Researcher: The target is an antibiotic biosynthesis monooxygenase from a Chloroflexota bacterium, possibly one domain of it. The binder is a nanobody. Both are numbered straight along the chains shown, not by an antibody scheme.
Target sequence: MVCLIFRAKAKPGKEDEAVKAMTKMAETVQAQEPGALAYVLHRLQEDPSTIVLYEQYADDAAFQGHTGTSHMGEMRSAFADLFDTTQVKVERLEHVAGFTRGEPS
Starting nanobody: DVQLVESGGGLVQPGGSLRLSCAASGDIDEDYRMGWYRQAPGKQRELVATISYRGTTNYADSVKGRFTISRDNAKNTVYLQMNSLRPEDTAVYYCNADTVYPYEPLKDYWGQGTLVTVSS
How does the starting design sit?

Modeller: All three of its binding loops touch the target. In CDR1, Glu30 forms a salt bridge with target Arg92, and Arg33 hydrogen-bonds to target Gln64 and Thr67. In CDR2, Ser52 and Thr56 hydrogen-bond to target Asp60, with Arg54 resting against the same residue. In CDR3, Val100 and Tyr101 share target Phe63, Pro102 lies on Arg76, and Tyr103 sits among Phe6, Phe79, Val88 and Val90. Structures and outcomes here are all computed, so any effect on binding is a prediction, not a measurement.

Researcher: Take that as the template. Does Arg33→Phe + Pro102→Leu + Tyr103→His help or hurt?

Modeller: It is predicted to hurt, and the template stays. Arg33 gives up its hydrogen bonds to target Gln64 and Thr67, which a Phe side chain cannot replace; that may be part of the cost. The model finds no reliable placement for the mutant, so the three shares can't be separated.

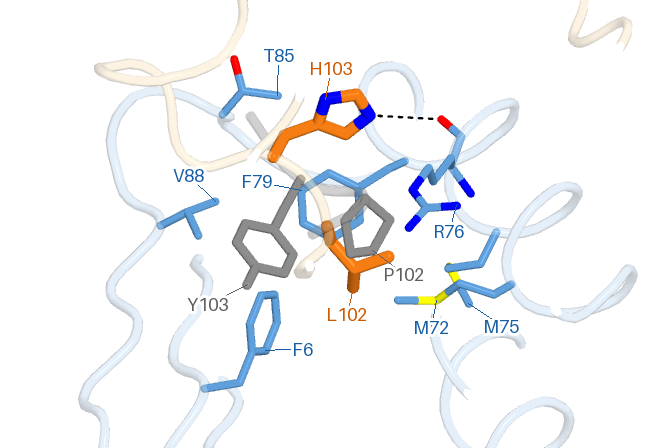
Pro102→Leu and Tyr103→His, old side chains gray and new ones orange, near target Phe6, Met72, Met75, Arg76, Phe79, Thr85 and Val88 in blue. These views use one predicted model apiece and draw its polar contacts as dashes; only those that persist from model to model count as bonds in the text.

Researcher: What is the expected affinity change for Tyr101→Phe alone?

Modeller: A decrease, so the template is unchanged. Tyr101, in CDR3, packs on target Phe63 and Val90. Phe keeps the ring and loses only the hydroxyl, which has no recorded hydrogen bond to the target. The contacts don't explain this result.

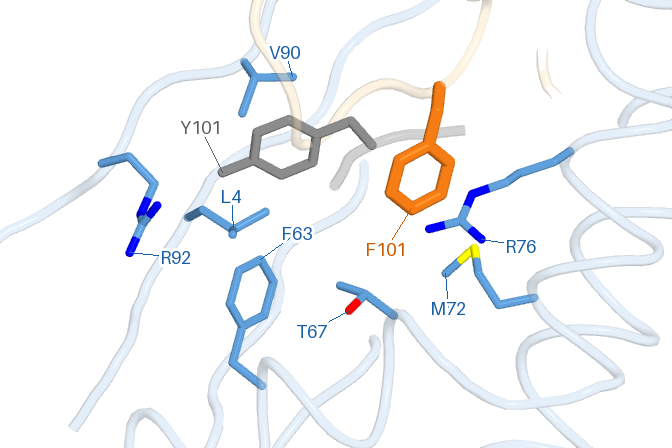
Tyr101→Phe, with target Leu4, Phe63, Thr67, Met72, Arg76, Val90 and Arg92.

Researcher: Evaluate Tyr101→Lys: better binder, worse binder, or equivalent?

Modeller: Worse binder, by prediction; the template holds. The aromatic ring against target Phe63 and Val90 becomes a flexible, positively charged chain. A charge probably suits that nonpolar surface poorly, though the new contacts are unresolved.

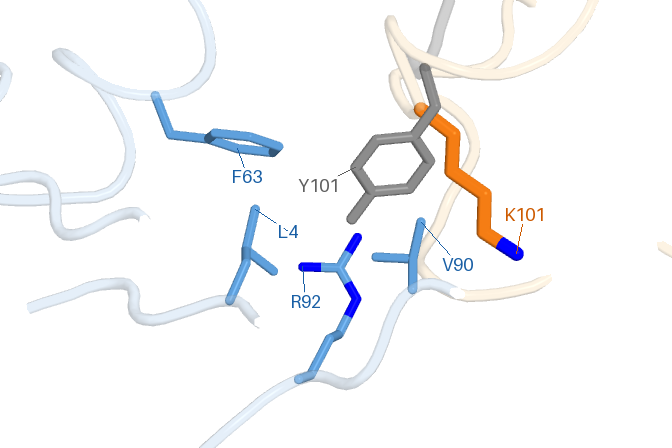
Tyr101→Lys, with target Leu4, Phe63, Val90 and Arg92.

Researcher: Does Thr99→Ser + Val100→Gly + Tyr101→Phe help or hurt?

Modeller: The prediction is that it hurts, and nothing carries forward. Thr99 only grazes target Arg76, but Val100 packs on Phe63 and Thr67, and its backbone hydrogen-bonds to Arg76. Gly has no side chain to pack there, a plausible contributor. Tyr101→Phe is also predicted to be worse alone, so the blame can't be pinned on Gly.

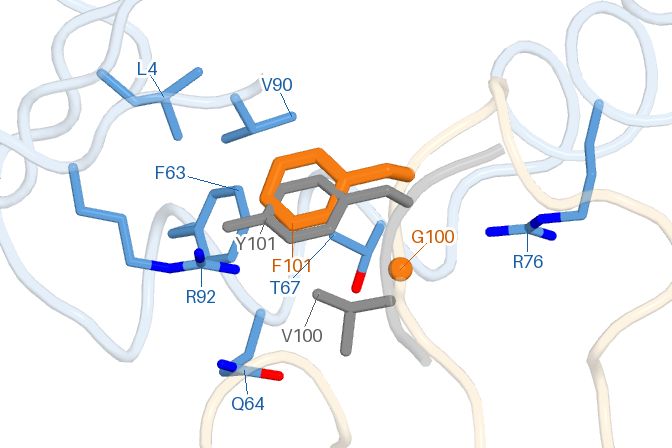
Val100→Gly and Tyr101→Phe, with target Leu4, Phe63, Gln64, Thr67, Arg76, Val90 and Arg92.

Researcher: What affinity change is expected for Thr56→Val?

Modeller: A decrease; the template keeps Thr56. This CDR2 residue hydrogen-bonds to target Asp60 and packs on Ala61 and Gln64. Val is close to Thr in size but has no hydroxyl, so the likely loss is the hydrogen bond to Asp60.

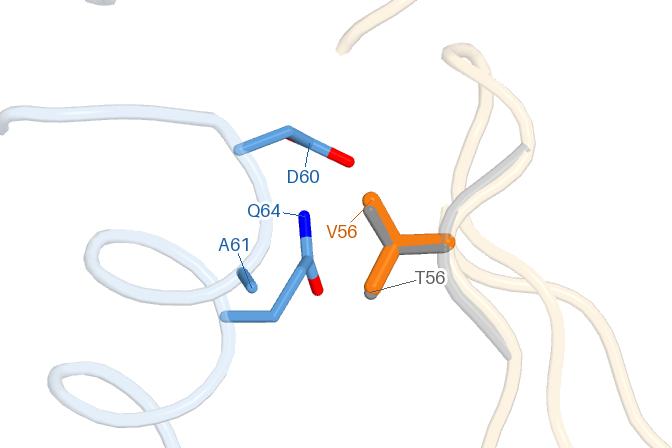
Thr56→Val, laid onto the earlier design's pose, with target Asp60, Ala61 and Gln64.

Researcher: Evaluate Arg33→Thr + Pro102→Ile + Tyr103→Leu: better, worse, or equivalent?

Modeller: Worse, in the model's ranking, and the template stands. Thr33 is polar but much shorter than Arg, so it may fail to keep the hydrogen bonds to target Gln64 and Thr67. Pro102 also leaves Arg76, and Tyr103 leaves its pocket of Phe and Val residues. No one substitution can be singled out.

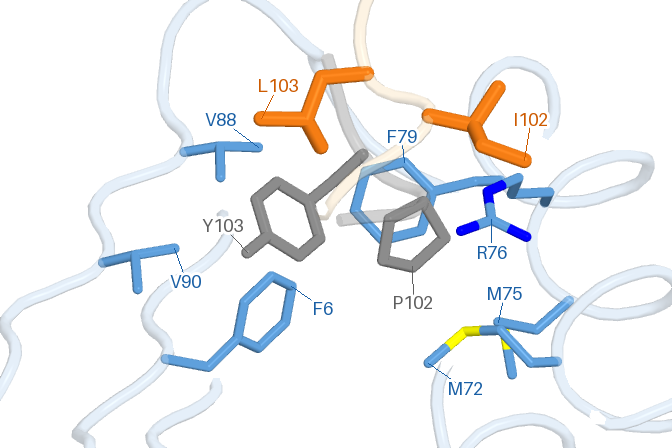
Pro102→Ile and Tyr103→Leu, laid onto the earlier design's pose, with target Phe6, Met72, Met75, Arg76, Phe79, Val88 and Val90.

Researcher: Does Arg33→His + Arg54→Lys + Pro102→Asp help or hurt?

Modeller: It should hurt, so the template is kept. On charge alone, Lys54 would still suit target Asp60 and Asp102 would suit Arg76, yet the mutant ranks lower. His33 is shorter than Arg and may not keep both hydrogen bonds to Gln64 and Thr67, but the trio doesn't isolate that.

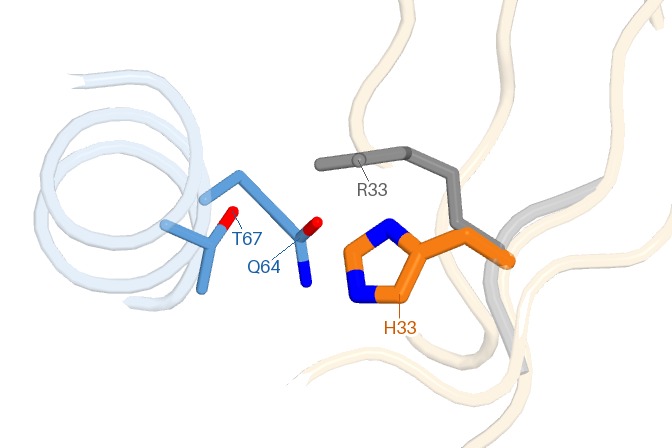
Arg33→His, laid onto the earlier design's pose, with target Gln64 and Thr67.

Researcher: What is the expected affinity change for Asp31→Leu + Ser52→Gly + Tyr103→Ser?

Modeller: A decrease, leaving the template as it was. Asp31 only brushes target Arg92. Ser52 hydrogen-bonds to Asp60 and packs on Gln64, while Tyr103 fills space beside Phe6, Phe79, Val88 and Val90. Small, polar Ser103 probably fills that nonpolar pocket poorly, but the loss belongs to the group.

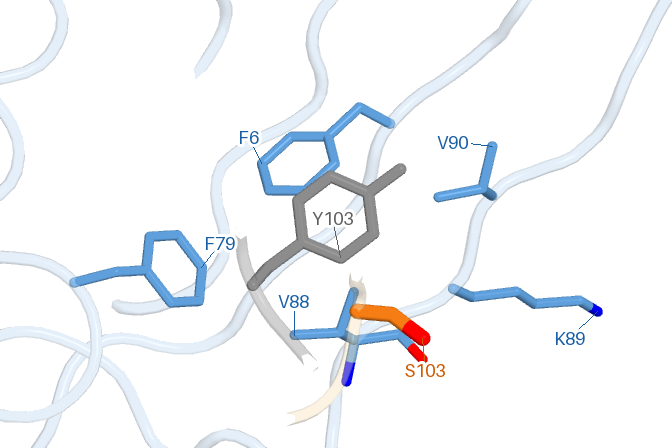
Tyr103→Ser, laid onto the earlier design's pose, with target Phe6, Phe79, Val88, Lys89 and Val90.

Researcher: Evaluate Ser52→Phe: better binder, worse binder, or equivalent?

Modeller: Predicted to be a worse binder; Ser52 remains. This substitution stands alone, so the result is its own. Phe is far bulkier and cannot make Ser52's side-chain hydrogen bond to target Asp60, which is the likely reason.

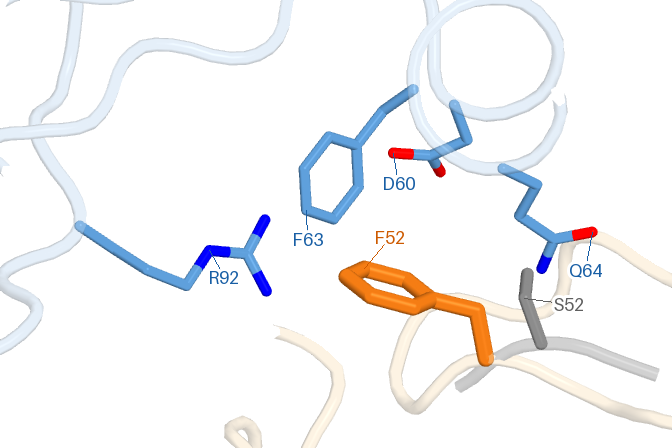
Ser52→Phe, with target Asp60, Phe63, Gln64 and Arg92.

Researcher: Does Arg54→Tyr + Tyr101→Phe + Tyr103→Leu help or hurt?

Modeller: It helps, by a large predicted margin, and all three substitutions enter the template. Tyr54 still packs on target Asp60. Phe101 keeps Phe63 and Val90 and adds Leu4 and Arg92. Leu103 keeps Phe6 and Phe79, trades Val88 and Val90 for Met72, Met75 and Arg76, and so sits deeper among nonpolar side chains, a likely source of the gain. There are costs: Val100 loses Thr67 and its backbone hydrogen bond to Arg76. Pro102 moves from Arg76 to Thr67, and Glu104 now packs on Val90. Since Tyr101→Phe alone is predicted to be worse, the benefit depends on the combination.

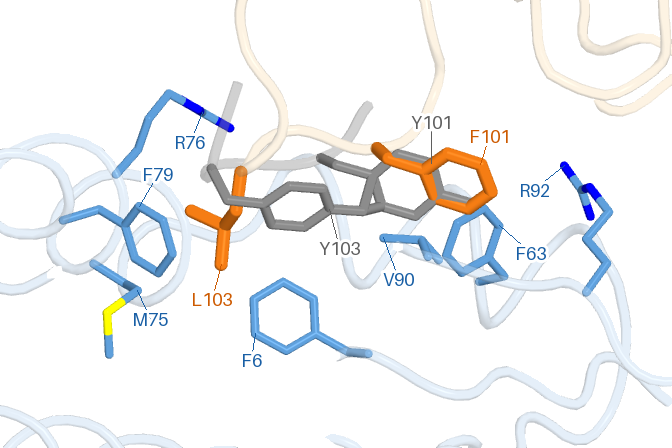
Tyr101→Phe and Tyr103→Leu, with target Phe6, Phe63, Met75, Arg76, Phe79, Val90 and Arg92.

Researcher: From this new template, what affinity change is expected for Val100→Ile + Phe101→Ile + Pro105→Gln?

Modeller: A large decrease, so the template is untouched. Val100 packs on target Phe63, Phe101 spans Leu4, Phe63, Val90 and Arg92, and Pro105 just reaches Thr85. Ile101 is nonpolar but lacks the aromatic ring, which may matter against Phe63. The three effects remain tangled.

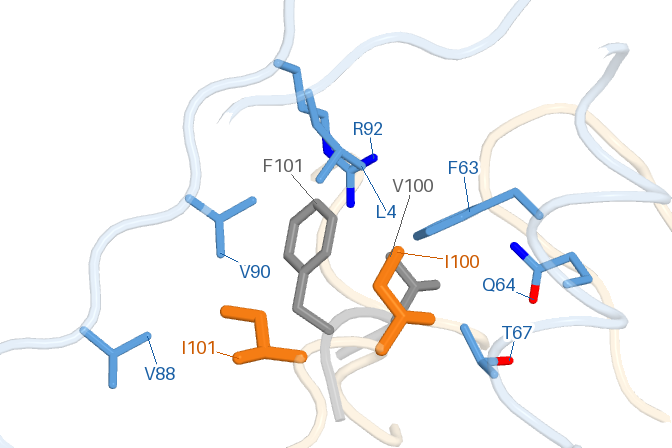
Val100→Ile and Phe101→Ile, with target Leu4, Phe63, Gln64, Thr67, Val88, Val90 and Arg92.

Researcher: Evaluate Glu104→Val: better, worse, or equivalent?

Modeller: Better binder, as predicted, and Val104 joins the template. Glu104 packs on target Val90; Val104 makes only light contact with Val88 and Val90. The gain therefore doesn't come from more contact. Removing a charge beside two valines is a reasonable inference.

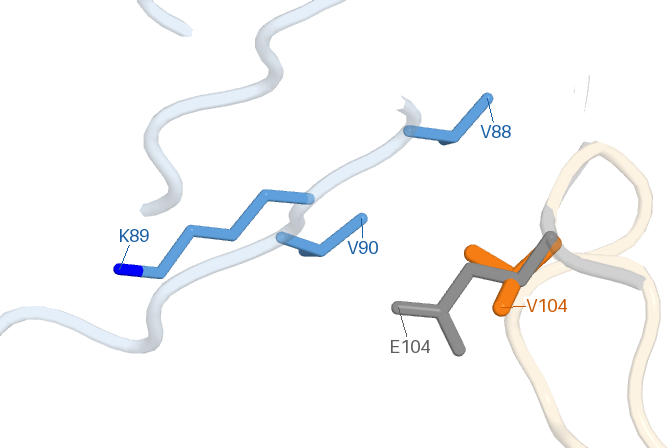
Glu104→Val, with target Val88, Lys89 and Val90.

Researcher: Does Val100→Trp + Phe101→Trp + Pro102→Tyr help or hurt?

Modeller: It hurts badly in the prediction, and the template stays. Here the new contacts are visible. Trp101 holds target Phe63 but gives up Leu4 and Val90 for Thr67 and Arg92. Trp100 leaves Phe63 for Arg76, and Tyr102 leaves Thr67 and Met72 for Val90. The backbones of all three hydrogen-bond to Arg76, yet Arg33 loses Gln64 and Leu103 loses Arg76. Three large side chains together probably crowd the loop out of its better arrangement.

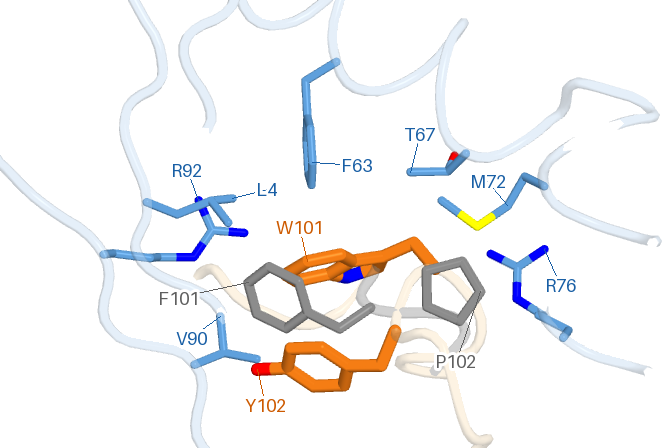
Phe101→Trp and Pro102→Tyr, with target Leu4, Phe63, Thr67, Met72, Arg76, Val90 and Arg92.

Researcher: What is the expected affinity change for Tyr54→Phe?

Modeller: None to speak of; the template keeps Tyr54. Either ring packs on target Asp60, so the hydroxyl seems to contribute little.

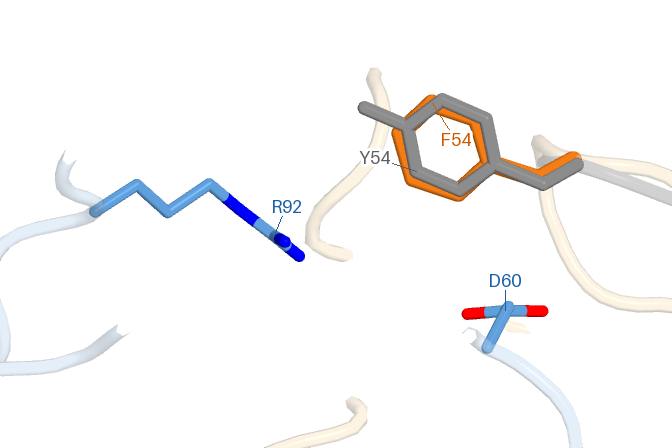
Tyr54→Phe, with target Asp60 and Arg92.

Researcher: Evaluate Glu30→Asp + Tyr54→Phe + Val100→Leu: better binder, worse binder, or equivalent?

Modeller: A much worse binder, according to the prediction, and none of it is kept. Tyr54→Phe is neutral alone, so suspicion falls on the other two or on the combination. Glu30 packs on target Arg92 and hydrogen-bonds to it through its backbone; Asp keeps the charge but is shorter, which may weaken the packing. Val100→Leu alters the contact with Phe63, and its share is unknown.

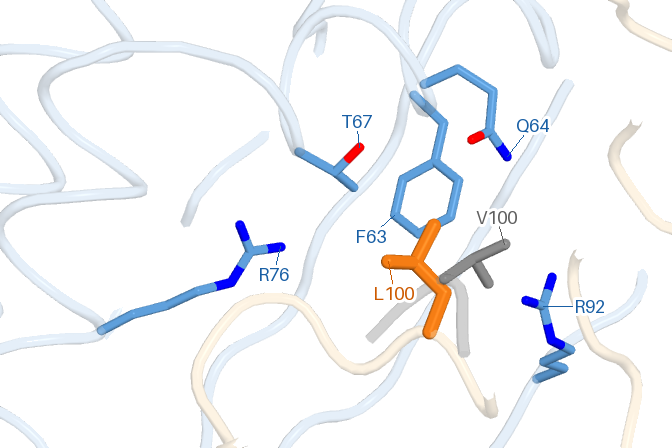
Val100→Leu, with target Phe63, Gln64, Thr67, Arg76 and Arg92.

Researcher: Does Val100→Glu + Phe101→Asp + Pro105→His help or hurt?

Modeller: It is predicted to hurt severely, so the template stands. Val100 and Phe101 cover target Phe63, with Phe101 also on Leu4 and Val90; Pro105 packs on Thr85. Two acids facing that nonpolar patch are the likely problem, though His105 can't be cleared.

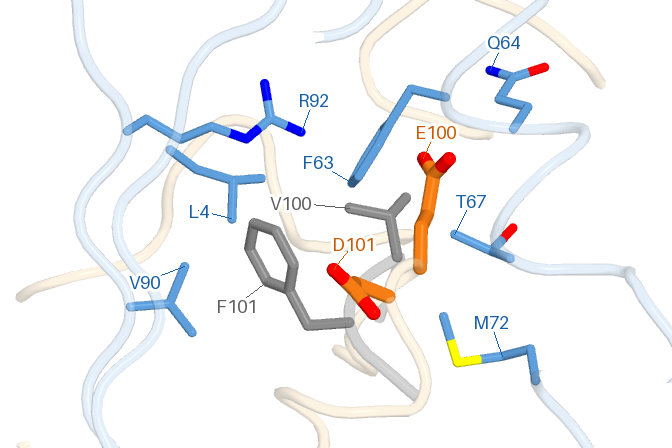
Val100→Glu and Phe101→Asp, with target Leu4, Phe63, Gln64, Thr67, Met72, Val90 and Arg92.

Researcher: Which design ends up best?

Modeller: The template with Tyr54, Phe101, Leu103 and Val104, predicted to be far better than the start.
Final nanobody: DVQLVESGGGLVQPGGSLRLSCAASGDIDEDYRMGWYRQAPGKQRELVATISYYGTTNYADSVKGRFTISRDNAKNTVYLQMNSLRPEDTAVYYCNADTVFPLVPLKDYWGQGTLVTVSS

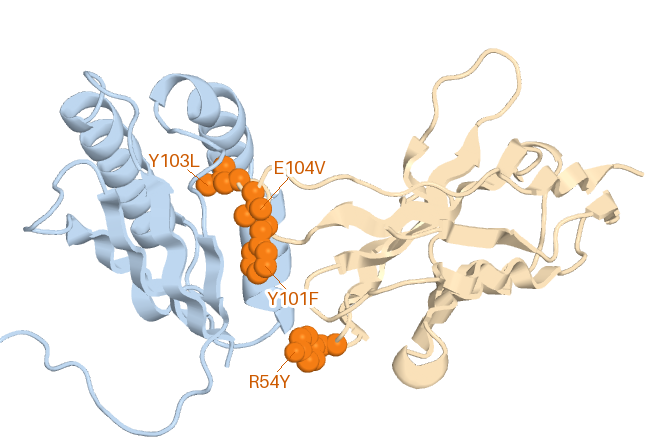
The whole final complex, target pale blue and binder pale orange, with the side chains that differ from the start as orange spheres.

Researcher: So what does this target want from a binder?

Modeller: The predictions favor a nonpolar CDR3 centre framed by polar contacts. At 101, they favor Phe on target Leu4, Phe63 and Val90, provided its neighbours suit it; Lys fails alone, and Ile, Trp and Asp fail in groups. At 103, Leu suits the pocket of Phe6, Met72, Met75 and Phe79, but only in the right company. Val100 is best left alone: Gly, Ile, Leu, Trp and Glu all sit in losing groups. Pro102 also has no successful replacement, though none is tested singly. At 104, small and nonpolar beats acidic.

Around that centre, keep hydroxyls at 52 and 56 for target Asp60; single substitutions support both. An aromatic ring at 54 serves, whether Tyr or Phe. Arg33, which reaches Gln64 and Thr67, and Glu30, beside Arg92, look worth keeping, with less certainty because their replacements always come in company. Avoid charge against the Phe63 patch, and avoid crowding CDR3 with several large rings at once.